The binder covers a largely helical surface on a Cro/C1-type HTH DNA-binding domain-containing protein from Sphingomonas. The surface spans a helix end, the loop that follows it and parts of two more helices, mixing nonpolar side chains with charged ones and exposed backbone.

Target sequence: MTAPLRPLPRLKQLAREINVTVPTLARVIGRSETYFRKRWNADTYLLDLPGEEIETLARFFGVPASELGG

Starting antibody Fv: VH: QVQLVESGGGLVKPGGSLRLSCAASGFTISDALMNWVRQAPGKGLEWVGRIKPGTGSPTTDHAAPVKGRFAISRDDSENTLYLQMNSLKTEDTAVYYCTTNDQSEGVDTALAFSVWGQGTMVTVSS VL: DIQMTQSPSSLSASVGDRVTITCRAGQSVIDILNWYQQKPGKAPKLLIYAADELQSGVPSRFSGSGSGTDFTLTISSLQREDFATYYCQQGVGLPSFGGGTKVEIK

Folding the sequences together gives this model.
């Protein structure tokens, strides 16, 4: 049995593991902090970002995009 | 005052082992992403590895040339980072620095190394 | 690992000169690119983070630019204390450094 996909919690875990925060992550995807913080603070397990932005985050962390819902 | 102090460097023969220490003060080491960076005499900087924040069994990453030979660990009660170096080679001769990002409240330096120790010299020679 | 190529490997300059150092990544590092100054016998000192953000306490004559694969460190008016070796470092995946640029007195 496979656990449910939780892209946003996974992203938060990856960010904690290397001590990066919203300013850096917004910069990574080329968006404003306001844009990214809205997704970061959403009450959901999903990561509401375009696939290209998900792939960029995955490359930044060095993980497969599938971990972030890509 | 945030400070890192390395120790444990010295002269060792090829195939030998050495453990470096990095005593941290002014912040809690288990809250930080801690790194080792080395510099061979007259050469550039080379990232060696890191240990991630968190208690328990935090994961580590290593550069390819040292993977399987070097191990990074942390003693949180002593606020001290370690680098265990085994199967040493002459190309491991370098000054070894411990380093981390700024631990100041609210600062995000994009994985930059803003806090450095003074370094400790390791010489691997017959 | 992402290869970082710095150029030039060394340069000679006079006080007051505008100095430009470049760093090229083998693949995109976005803007997660940091610059350091190192003087002989000393640990490196962070100058610029995230390609163009000036670290606290660093003089405004230092600036950074670029994104993706091509980055530049500029010293607008070189001072005596700026003669040093400069390194770039990328933070995408596992970190890596450029080979360094030594800035010497002409």
């Amino acid at each position: 049995m496979t656990a449910p996909l939780r892209p946003l919690p996974r992203l938060k875990q990856l960010a904690r593991e290397i001590n990066v925060t919203v300013p850096t992550l917004a910069r990574v995807i080329g968006r404003s902090e306001t844009y990214f913080r809205k997704r970061w603070n959403a009450d959901t397990y999903l990561l509401d970002l375009p696939g290209e932005e998900i792939e960029t985050l995955a490359r930044f962390f060095g993980v497969p995009a599938s971990e972030l819902g890509g | 005052q945030v400070q890192l102090v390395e120790s444990g460097g010295g002269l060792v023969k090829p195939g030998g082992s050495l453990r470096l220490s990095c005593a941290a003060s002014g912040f809690t080491i288990s809250d930080a992403l801690m790194n080792w960076v080395r510099q061979a005499p007259g050469k550039g900087l080379e990232w060696v590895g890191r240990i991630k924040p968190g208690t328990g069994s935090p994961t580590t990453d290593h550069a390819a040339p040292v993977k399987g030979r070097f191990a990074i660990s942390r003693d949180d009660s002593e606020n001290t980072l370690y680098l265990q170096m085994n199967s040493l080679k002459t190309e491991d001769t370098a000054v070894y620095y411990c380093t981390t990002n700024d631990q100041s409240e609210g600062v995000d330096t994009a994985l930059a190394f803003s806090v450095w120790g003074q370094g400790t010299m390791v010489t691997v020679s017959s | 690992d992402i290869q970082m190529t710095q150029s030039p490997s060394s340069l000679s300059a006079s006080v007051g000169d505008r100095v430009t150092i470049t760093c090229r990544a083998g693949q995109s590092v976005i803007d997660i690119l940091n610059w350091y100054q190192q003087k002989p016998g000393k640990a490196p000192k962070l100058l610029i983070y995230a390609a163009d953000e000036l670290q606290s306490g660093v003089p405004s004559r230092f600036s950074g630019s670029g994104s993706g694969t091509d980055f530049t460190l500029t010293i607008s008016s070189l001072q005596r204390e700026d003669f040093a070796t400069y390194y770039c470092q990328q933070g995408v995946g596992l970190p890596s450094f450029g080979g360094g640029t030594k800035v010497e007195i002409k």

Every structure here is computed, and every gain, loss or lack of change is an estimate rather than a measurement. Numbering runs sequentially along each chain. Binder residues are marked heavy or light, and unmarked residues belong to the target.

## Step 1: heavy 110, light 31 and 92

The mutations are heavy Ala110Phe and light Asp31Gln/Val92Phe. Heavy Ala110 grazes Thr24, light Asp31 forms a salt bridge with Arg27, and light Val92 rests against Phe60.

Predicted binding verdict: improved, so all three are carried forward. Heavy Phe110 covers Pro23 and Thr24 and hydrogen-bonds to Thr24 through its backbone. Light Gln31 hydrogen-bonds to Arg27, and light Phe92 reaches Arg59 as well as Phe60. The rings probably bury more surface, though no mutation can be credited alone.

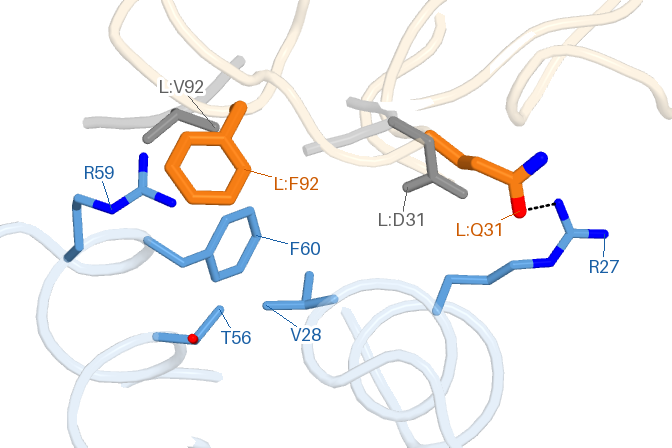
Light Val92Phe/Asp31Gln near Arg27, Arg59 and Phe60, with old side chains gray, new ones orange and target residues blue. Dashes in these pictures mark polar contacts in a single prediction; the text goes by what most predictions agree on, which may be fewer bonds.

## Step 2: light 31 and 92

Light Gln31Glu/Phe92Ser replaces the amide bonded to Arg27 and the ring against Arg59 and Phe60.

The pair is expected to weaken binding greatly and is dropped. The variant cannot be placed reliably on the target. Glutamate could in principle pair with Arg27, so the lost ring is the likelier cause.

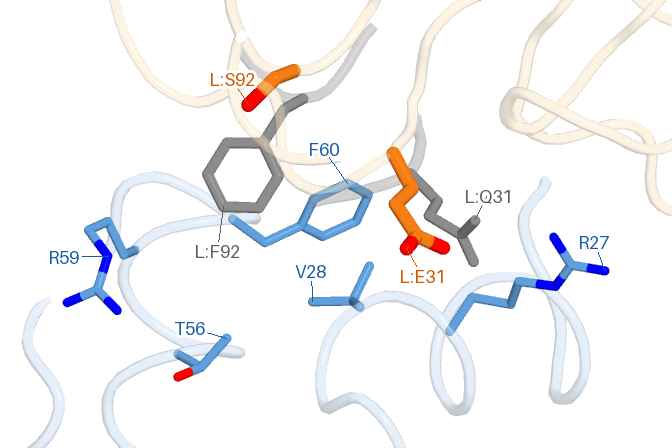
Light Phe92Ser/Gln31Glu with Arg27, Arg59 and Phe60.

## Step 3: heavy 111, light 32

Heavy Leu111Ile and light Ile32Ala alter two nonpolar contacts. Heavy Leu111 sits among Ile18, Val20 and Phe60, and light Ile32 touches Val28.

The combination is predicted to be strongly unfavorable for binding and is not kept. No dependable complex emerges. Isoleucine branches closer to the backbone than leucine and alanine is much shorter, so either could spoil a close fit.

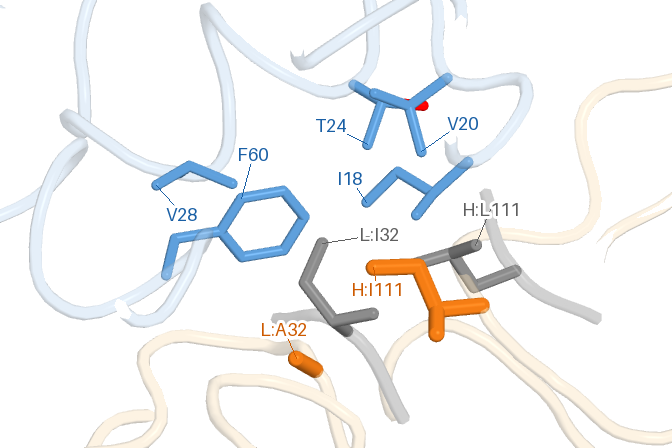
Heavy Leu111Ile and light Ile32Ala with Ile18, Val20, Val28 and Phe60.

## Step 4: heavy 110 and 111, light 92

The mutations are heavy Phe110Ile/Leu111Arg and light Phe92Ile. Heavy Phe110 covers Pro23 and Thr24, heavy Leu111 meets Ile18, Val20 and Phe60, and light Phe92 meets Arg59 and Phe60.

Modelled binding is far worse than that of the best design so far, which stands. The binder's placement is again uncertain. Putting a charge into a hydrophobic patch is probably costly, and removing both rings may add to the cost.

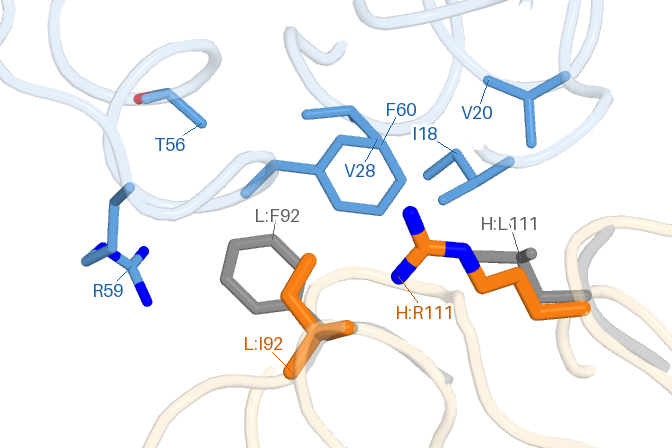
Heavy Leu111Arg and light Phe92Ile near Ile18, Val20 and Phe60, with the variant laid onto the earlier design's pose.

## Step 5: light 30

Light Ile30Phe changes a CDR-L1 residue that leans on Val28.

With this mutation, the binder is predicted to bind better, and it is carried forward. The ring spans Val28, Ile29 and Thr56. That broader nonpolar contact apparently outweighs the loss of hydrogen bonds to Arg27 and of a salt bridge between Arg27 and light Asp52.

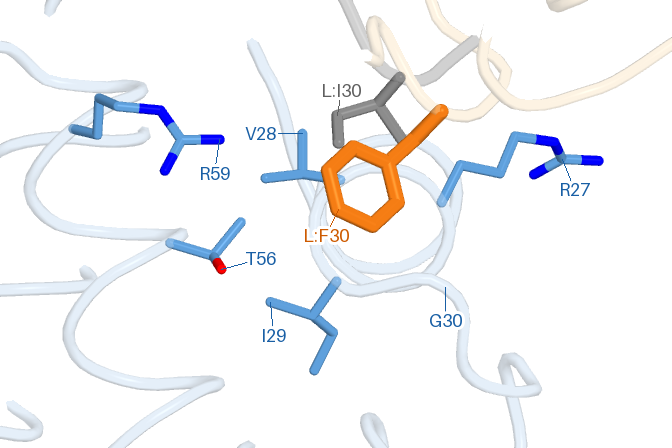
Light Ile30Phe with Val28, Ile29 and Thr56.

## Step 6: heavy 53 and 109, light 32

The mutations are heavy Pro53Ser/Thr109Pro and light Ile32Ala. Heavy Pro53 touches Glu17, heavy Thr109 hydrogen-bonds to the Asn19 backbone, and light Ile32 lies against Arg27 and Val28.

Computed binding verdict: much worsened, and the set is dropped. Heavy Ser53 bonds to the backbone of Arg16 and Glu17, but heavy Pro109 only brushes Thr24 and light Ala32 loses steady contact. Proline cannot donate a hydrogen bond, and alanine is probably too short, which would also fit step 3.

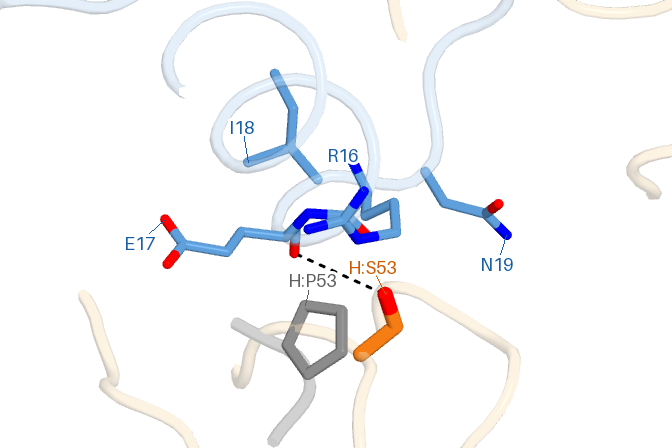
Heavy Pro53Ser with Arg16, Glu17 and Asn19.

## Step 7: heavy 53 and 54

Heavy Pro53Leu/Gly54Asn changes neighbors in CDR-H2. The proline touches Glu17, while the glycine has no lasting target contact.

The pair is expected to improve binding and is carried forward. Heavy Leu53 lies against Glu17 and Asn19 and makes a backbone-to-backbone hydrogen bond with Glu17, plausibly because replacing proline frees an amide NH. Heavy Asn54 makes no regular contact, although an effect on loop shape cannot be excluded.

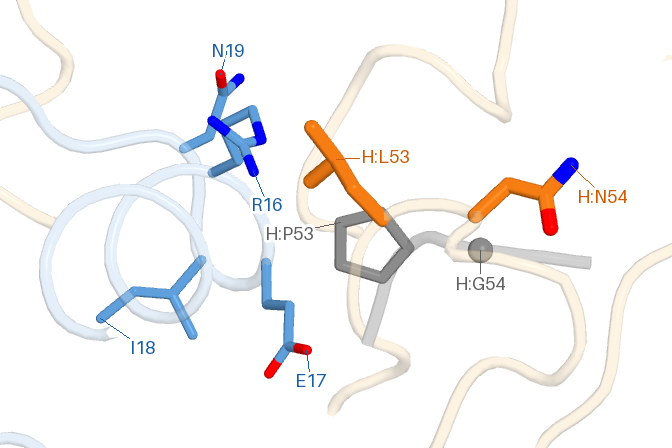
Heavy Pro53Leu/Gly54Asn with Glu17, Ile18 and Asn19.

## Step 8: heavy 109

Heavy Thr109Ser removes a methyl group from the CDR-H3 residue that touches Asn19 and bonds to its backbone.

The mutation is predicted to be about neutral for binding, and threonine stays. Serine keeps the hydroxyl and bonds to the backbone of both Ile18 and Asn19, while heavy Phe110 loses contact with Thr24 and Arg27. The gains and losses may cancel.

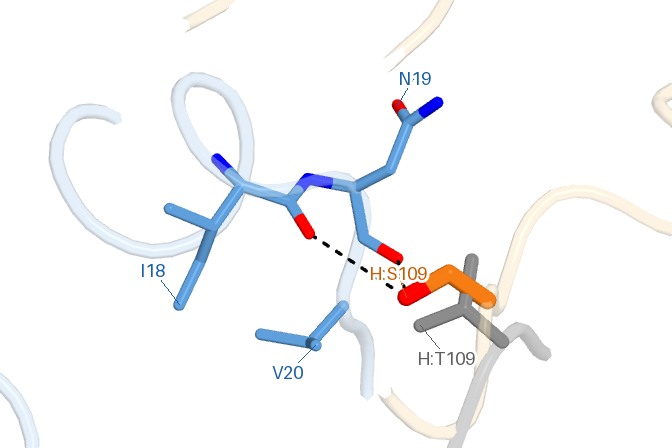
Heavy Thr109Ser with Ile18, Asn19 and Val20.

## Step 9: heavy 108, light 32

The mutations are heavy Asp108Thr and light Ile32Phe. Heavy Asp108 hydrogen-bonds to the side chains and backbone of Thr21 and Thr24, and light Ile32 touches Arg27 and Val28.

Predicted binding falls far below that of the best design so far, so neither is kept. Heavy Thr108 only touches Asn19, and heavy Thr109 loses its hold there. Light Phe32 reaches Thr24, Val28 and Phe60. The lost aspartate bonds probably matter, since a carboxylate suits the free NH groups at the start of a helix, but the bulky ring may also displace CDR-H3.

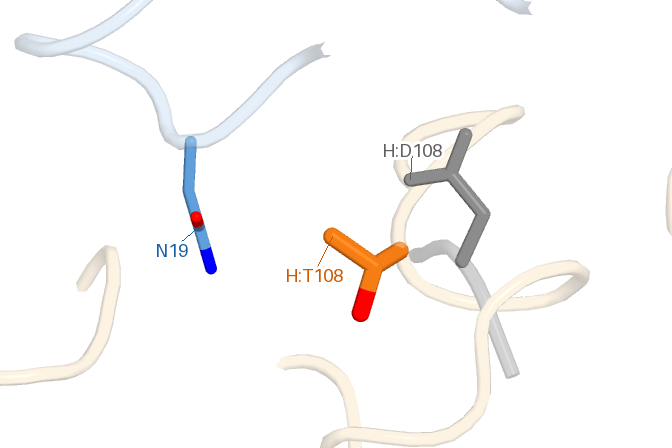
Heavy Asp108Thr with Asn19, the old binder laid onto the new pose.

## Step 10: heavy 52, light 92

The mutations are heavy Lys52Arg and light Phe92Met. Heavy Lys52 rests on Glu17 and Ile18, and light Phe92 now touches Val28, Thr56, Arg59 and Phe60.

Given these, the binder is predicted to bind worse, and they are dropped. Heavy Arg52 adds a salt bridge to Glu17, but light Met92 retains only Val28 and Phe60. A narrow, flexible chain seems to cover this patch less well than a ring.

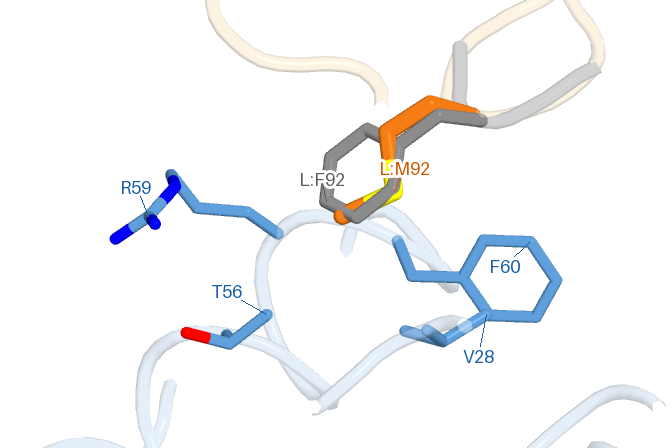
Light Phe92Met with Val28, Thr56, Arg59 and Phe60.

## Step 11: heavy 108 and 109, light 92

Heavy Asp108Thr/Thr109Leu and light Phe92Ser replace the aspartate bonded to Thr21 and Thr24, the threonine bonded to Asn19, and the ring over the Phe60 patch.

Modelled binding verdict: sharply worsened, and nothing is kept. Heavy Thr108 bonds to Asn19 instead, heavy Leu109 meets Pro23, and light Ser92 scarcely reaches Phe60. New polar contacts from the light chain to Arg27 and the Phe60 backbone apparently cannot offset these losses.

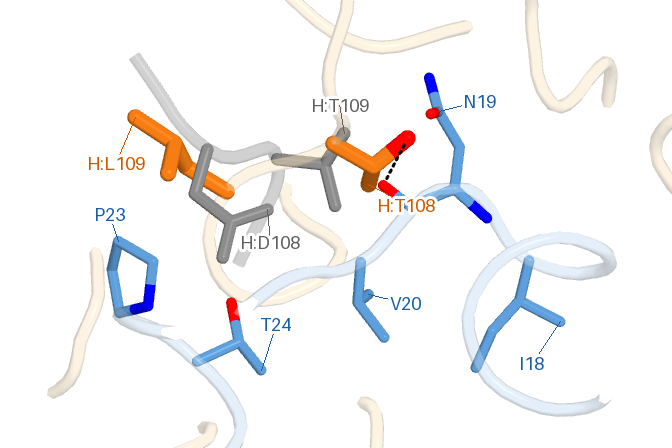
Heavy Asp108Thr/Thr109Leu with Asn19, Pro23 and Thr24, the old binder laid onto the new pose.

## Step 12: heavy 53 and 109

Heavy Leu53Thr/Thr109Ile changes two residues that touch Asn19. The leucine also meets Glu17, and the threonine bonds to the Asn19 backbone.

The pair is expected to weaken binding and is dropped. Heavy Thr53 keeps the backbone bond to Glu17 and adds one to Arg16, but leaves Asn19. Heavy Ile109, lacking a hydroxyl, makes no steady contact. The looser grip on Asn19 is a likely cause.

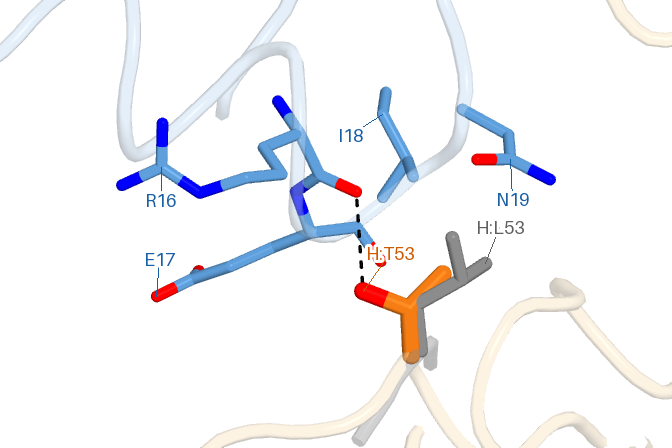
Heavy Leu53Thr with Arg16, Glu17 and Asn19.

## Step 13: heavy 53

Heavy Leu53Asp replaces the leucine that lies against Glu17 and Asn19.

The mutation is computed to be unfavorable for binding, and leucine stays. Aspartate still touches Glu17 but loses both the backbone bond and the Asn19 contact. Repulsion from the acidic Glu17 may contribute.

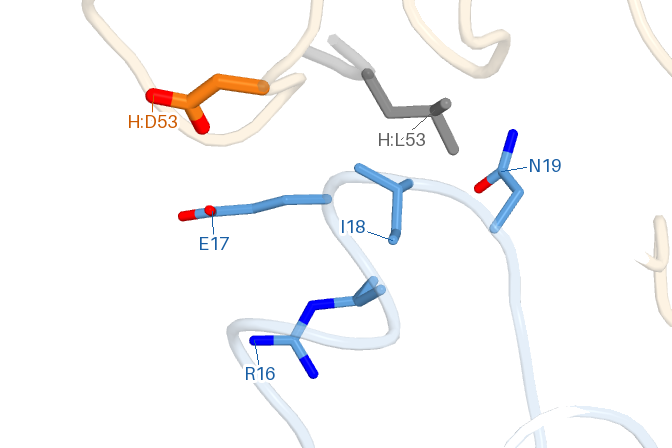
Heavy Leu53Asp with Glu17, Ile18 and Asn19.

## Step 14: heavy 53, light 91

The mutations are heavy Leu53Ile and light Gly91Ala. The leucine contacts Glu17 and Asn19, and the glycine just brushes Phe60.

Predicted binding is on par with that of the best design so far, which is retained. Heavy Ile53 reproduces leucine's contacts, including the backbone bond, and light Ala91 remains marginal. Either aliphatic isomer seems to suit heavy 53.

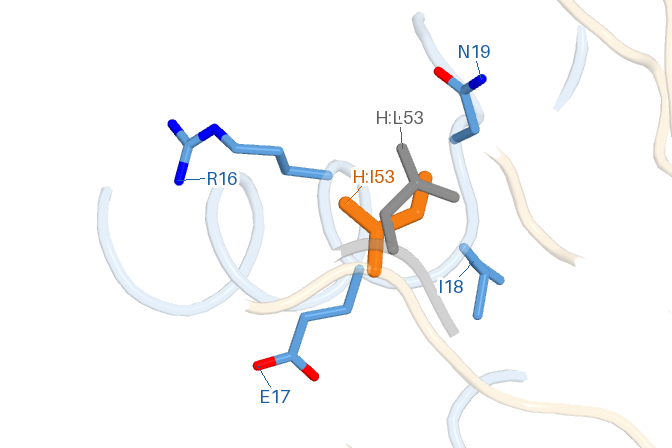
Heavy Leu53Ile with Glu17, Ile18 and Asn19.

## Step 15: heavy 108 and 109, light 32

Heavy Asp108Tyr/Thr109Phe and light Ile32Phe put rings in place of the aspartate bonded to Thr21 and Thr24, the threonine bonded to Asn19, and the isoleucine against Arg27 and Val28.

So changed, the binder is predicted to bind far worse, and the set is dropped. Heavy Tyr108 only touches Pro23. Heavy Phe109 contacts Asn19 and Thr24, and light Phe32 extends to Thr24 and Phe60, but heavy Phe110 loses Pro23 and Thr24. The rings probably crowd the site while giving up the aspartate's bonds.

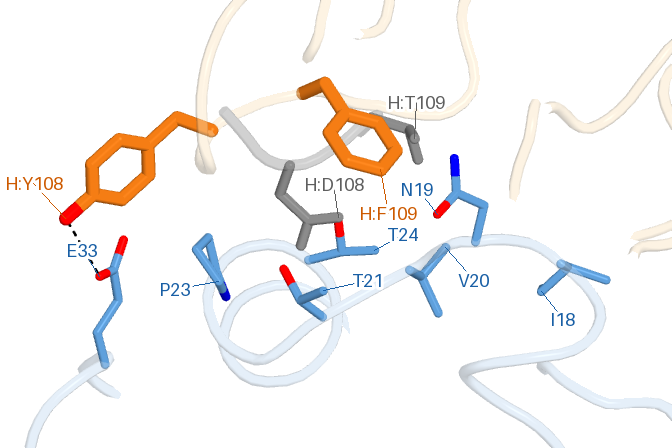
Heavy Asp108Tyr/Thr109Phe with Asn19, Thr21, Pro23 and Thr24.

## Step 16: heavy 108 and 109

Heavy Asp108Thr/Thr109Ala replaces the side chains bonded to Thr21, Thr24 and Asn19.

Predicted binding verdict: worsened, and the pair is dropped. Heavy Thr108 hardly contacts Asn19, and heavy Ala109 bonds to Thr24 through its backbone. With the light chain unchanged, the result points to this polar pair mattering in its own right. The milder loss than in steps 9 and 11 suggests that the other mutations there add to the cost.

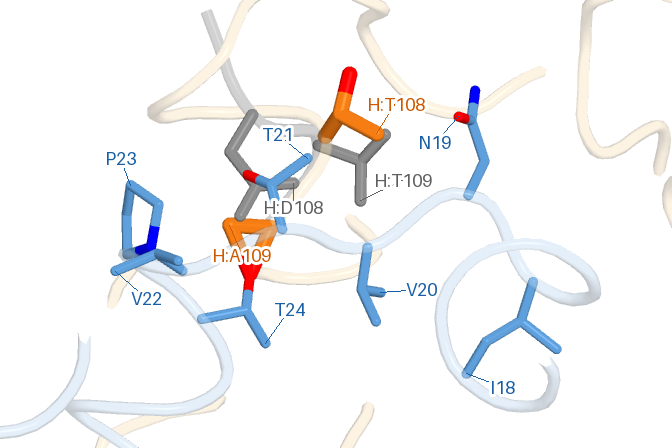
Heavy Asp108Thr/Thr109Ala with Asn19, Thr21 and Thr24.

## The resulting design

The best design overall is the one from step 7, carrying heavy Pro53Leu/Gly54Asn/Ala110Phe and light Ile30Phe/Asp31Gln/Val92Phe. It is predicted to bind far better than the start, and its interface is modelled with confidence.

Final sequence: VH: QVQLVESGGGLVKPGGSLRLSCAASGFTISDALMNWVRQAPGKGLEWVGRIKLNTGSPTTDHAAPVKGRFAISRDDSENTLYLQMNSLKTEDTAVYYCTTNDQSEGVDTFLAFSVWGQGTMVTVSS VL: DIQMTQSPSSLSASVGDRVTITCRAGQSVFQILNWYQQKPGKAPKLLIYAADELQSGVPSRFSGSGSGTDFTLTISSLQREDFATYYCQQGFGLPSFGGGTKVEIK

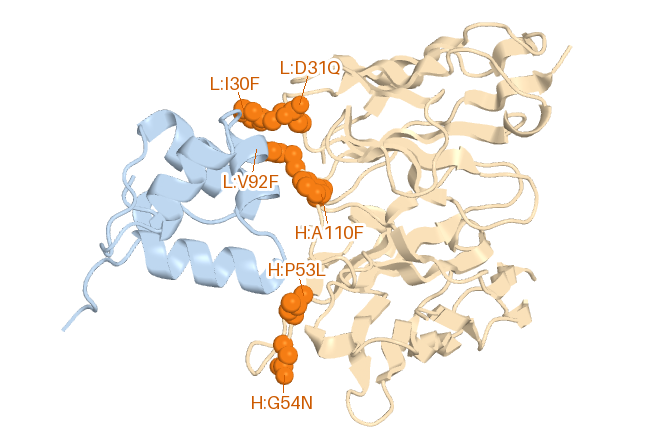
The whole final complex, with the target pale blue, the binder pale orange and side chains that differ from the start as orange spheres.

## What the target wants

The predictions favor aromatic cover on the helices: phenylalanine at light 30 over Val28, Ile29 and Thr56, at light 92 over Val28, Thr56, Arg59 and Phe60, and at heavy 110 over Pro23, Thr24 and Arg27. Only the light 30 gain is shown in isolation. Between these rings, they favor keeping heavy Leu111 against Val20 and Phe60, and light Ile32 against Arg27 and Val28. Light Glu53 supplies a salt bridge to Arg27.

Along the loop from Asn19 to the start of the next helix, the predictions favor compact polar side chains: aspartate at heavy 108 for Thr21 and Thr24, and threonine or serine at heavy 109 for the Asn19 backbone. Beside Glu17, they favor leucine or isoleucine at heavy 53, with a backbone hydrogen bond to that residue.

The predictions argue against an acid at heavy 53. On evidence from combined mutations, they also argue against replacing heavy Asp108 or Leu111, removing the hydroxyl at heavy 109, shrinking or enlarging light Ile32, and giving up the ring at light 92.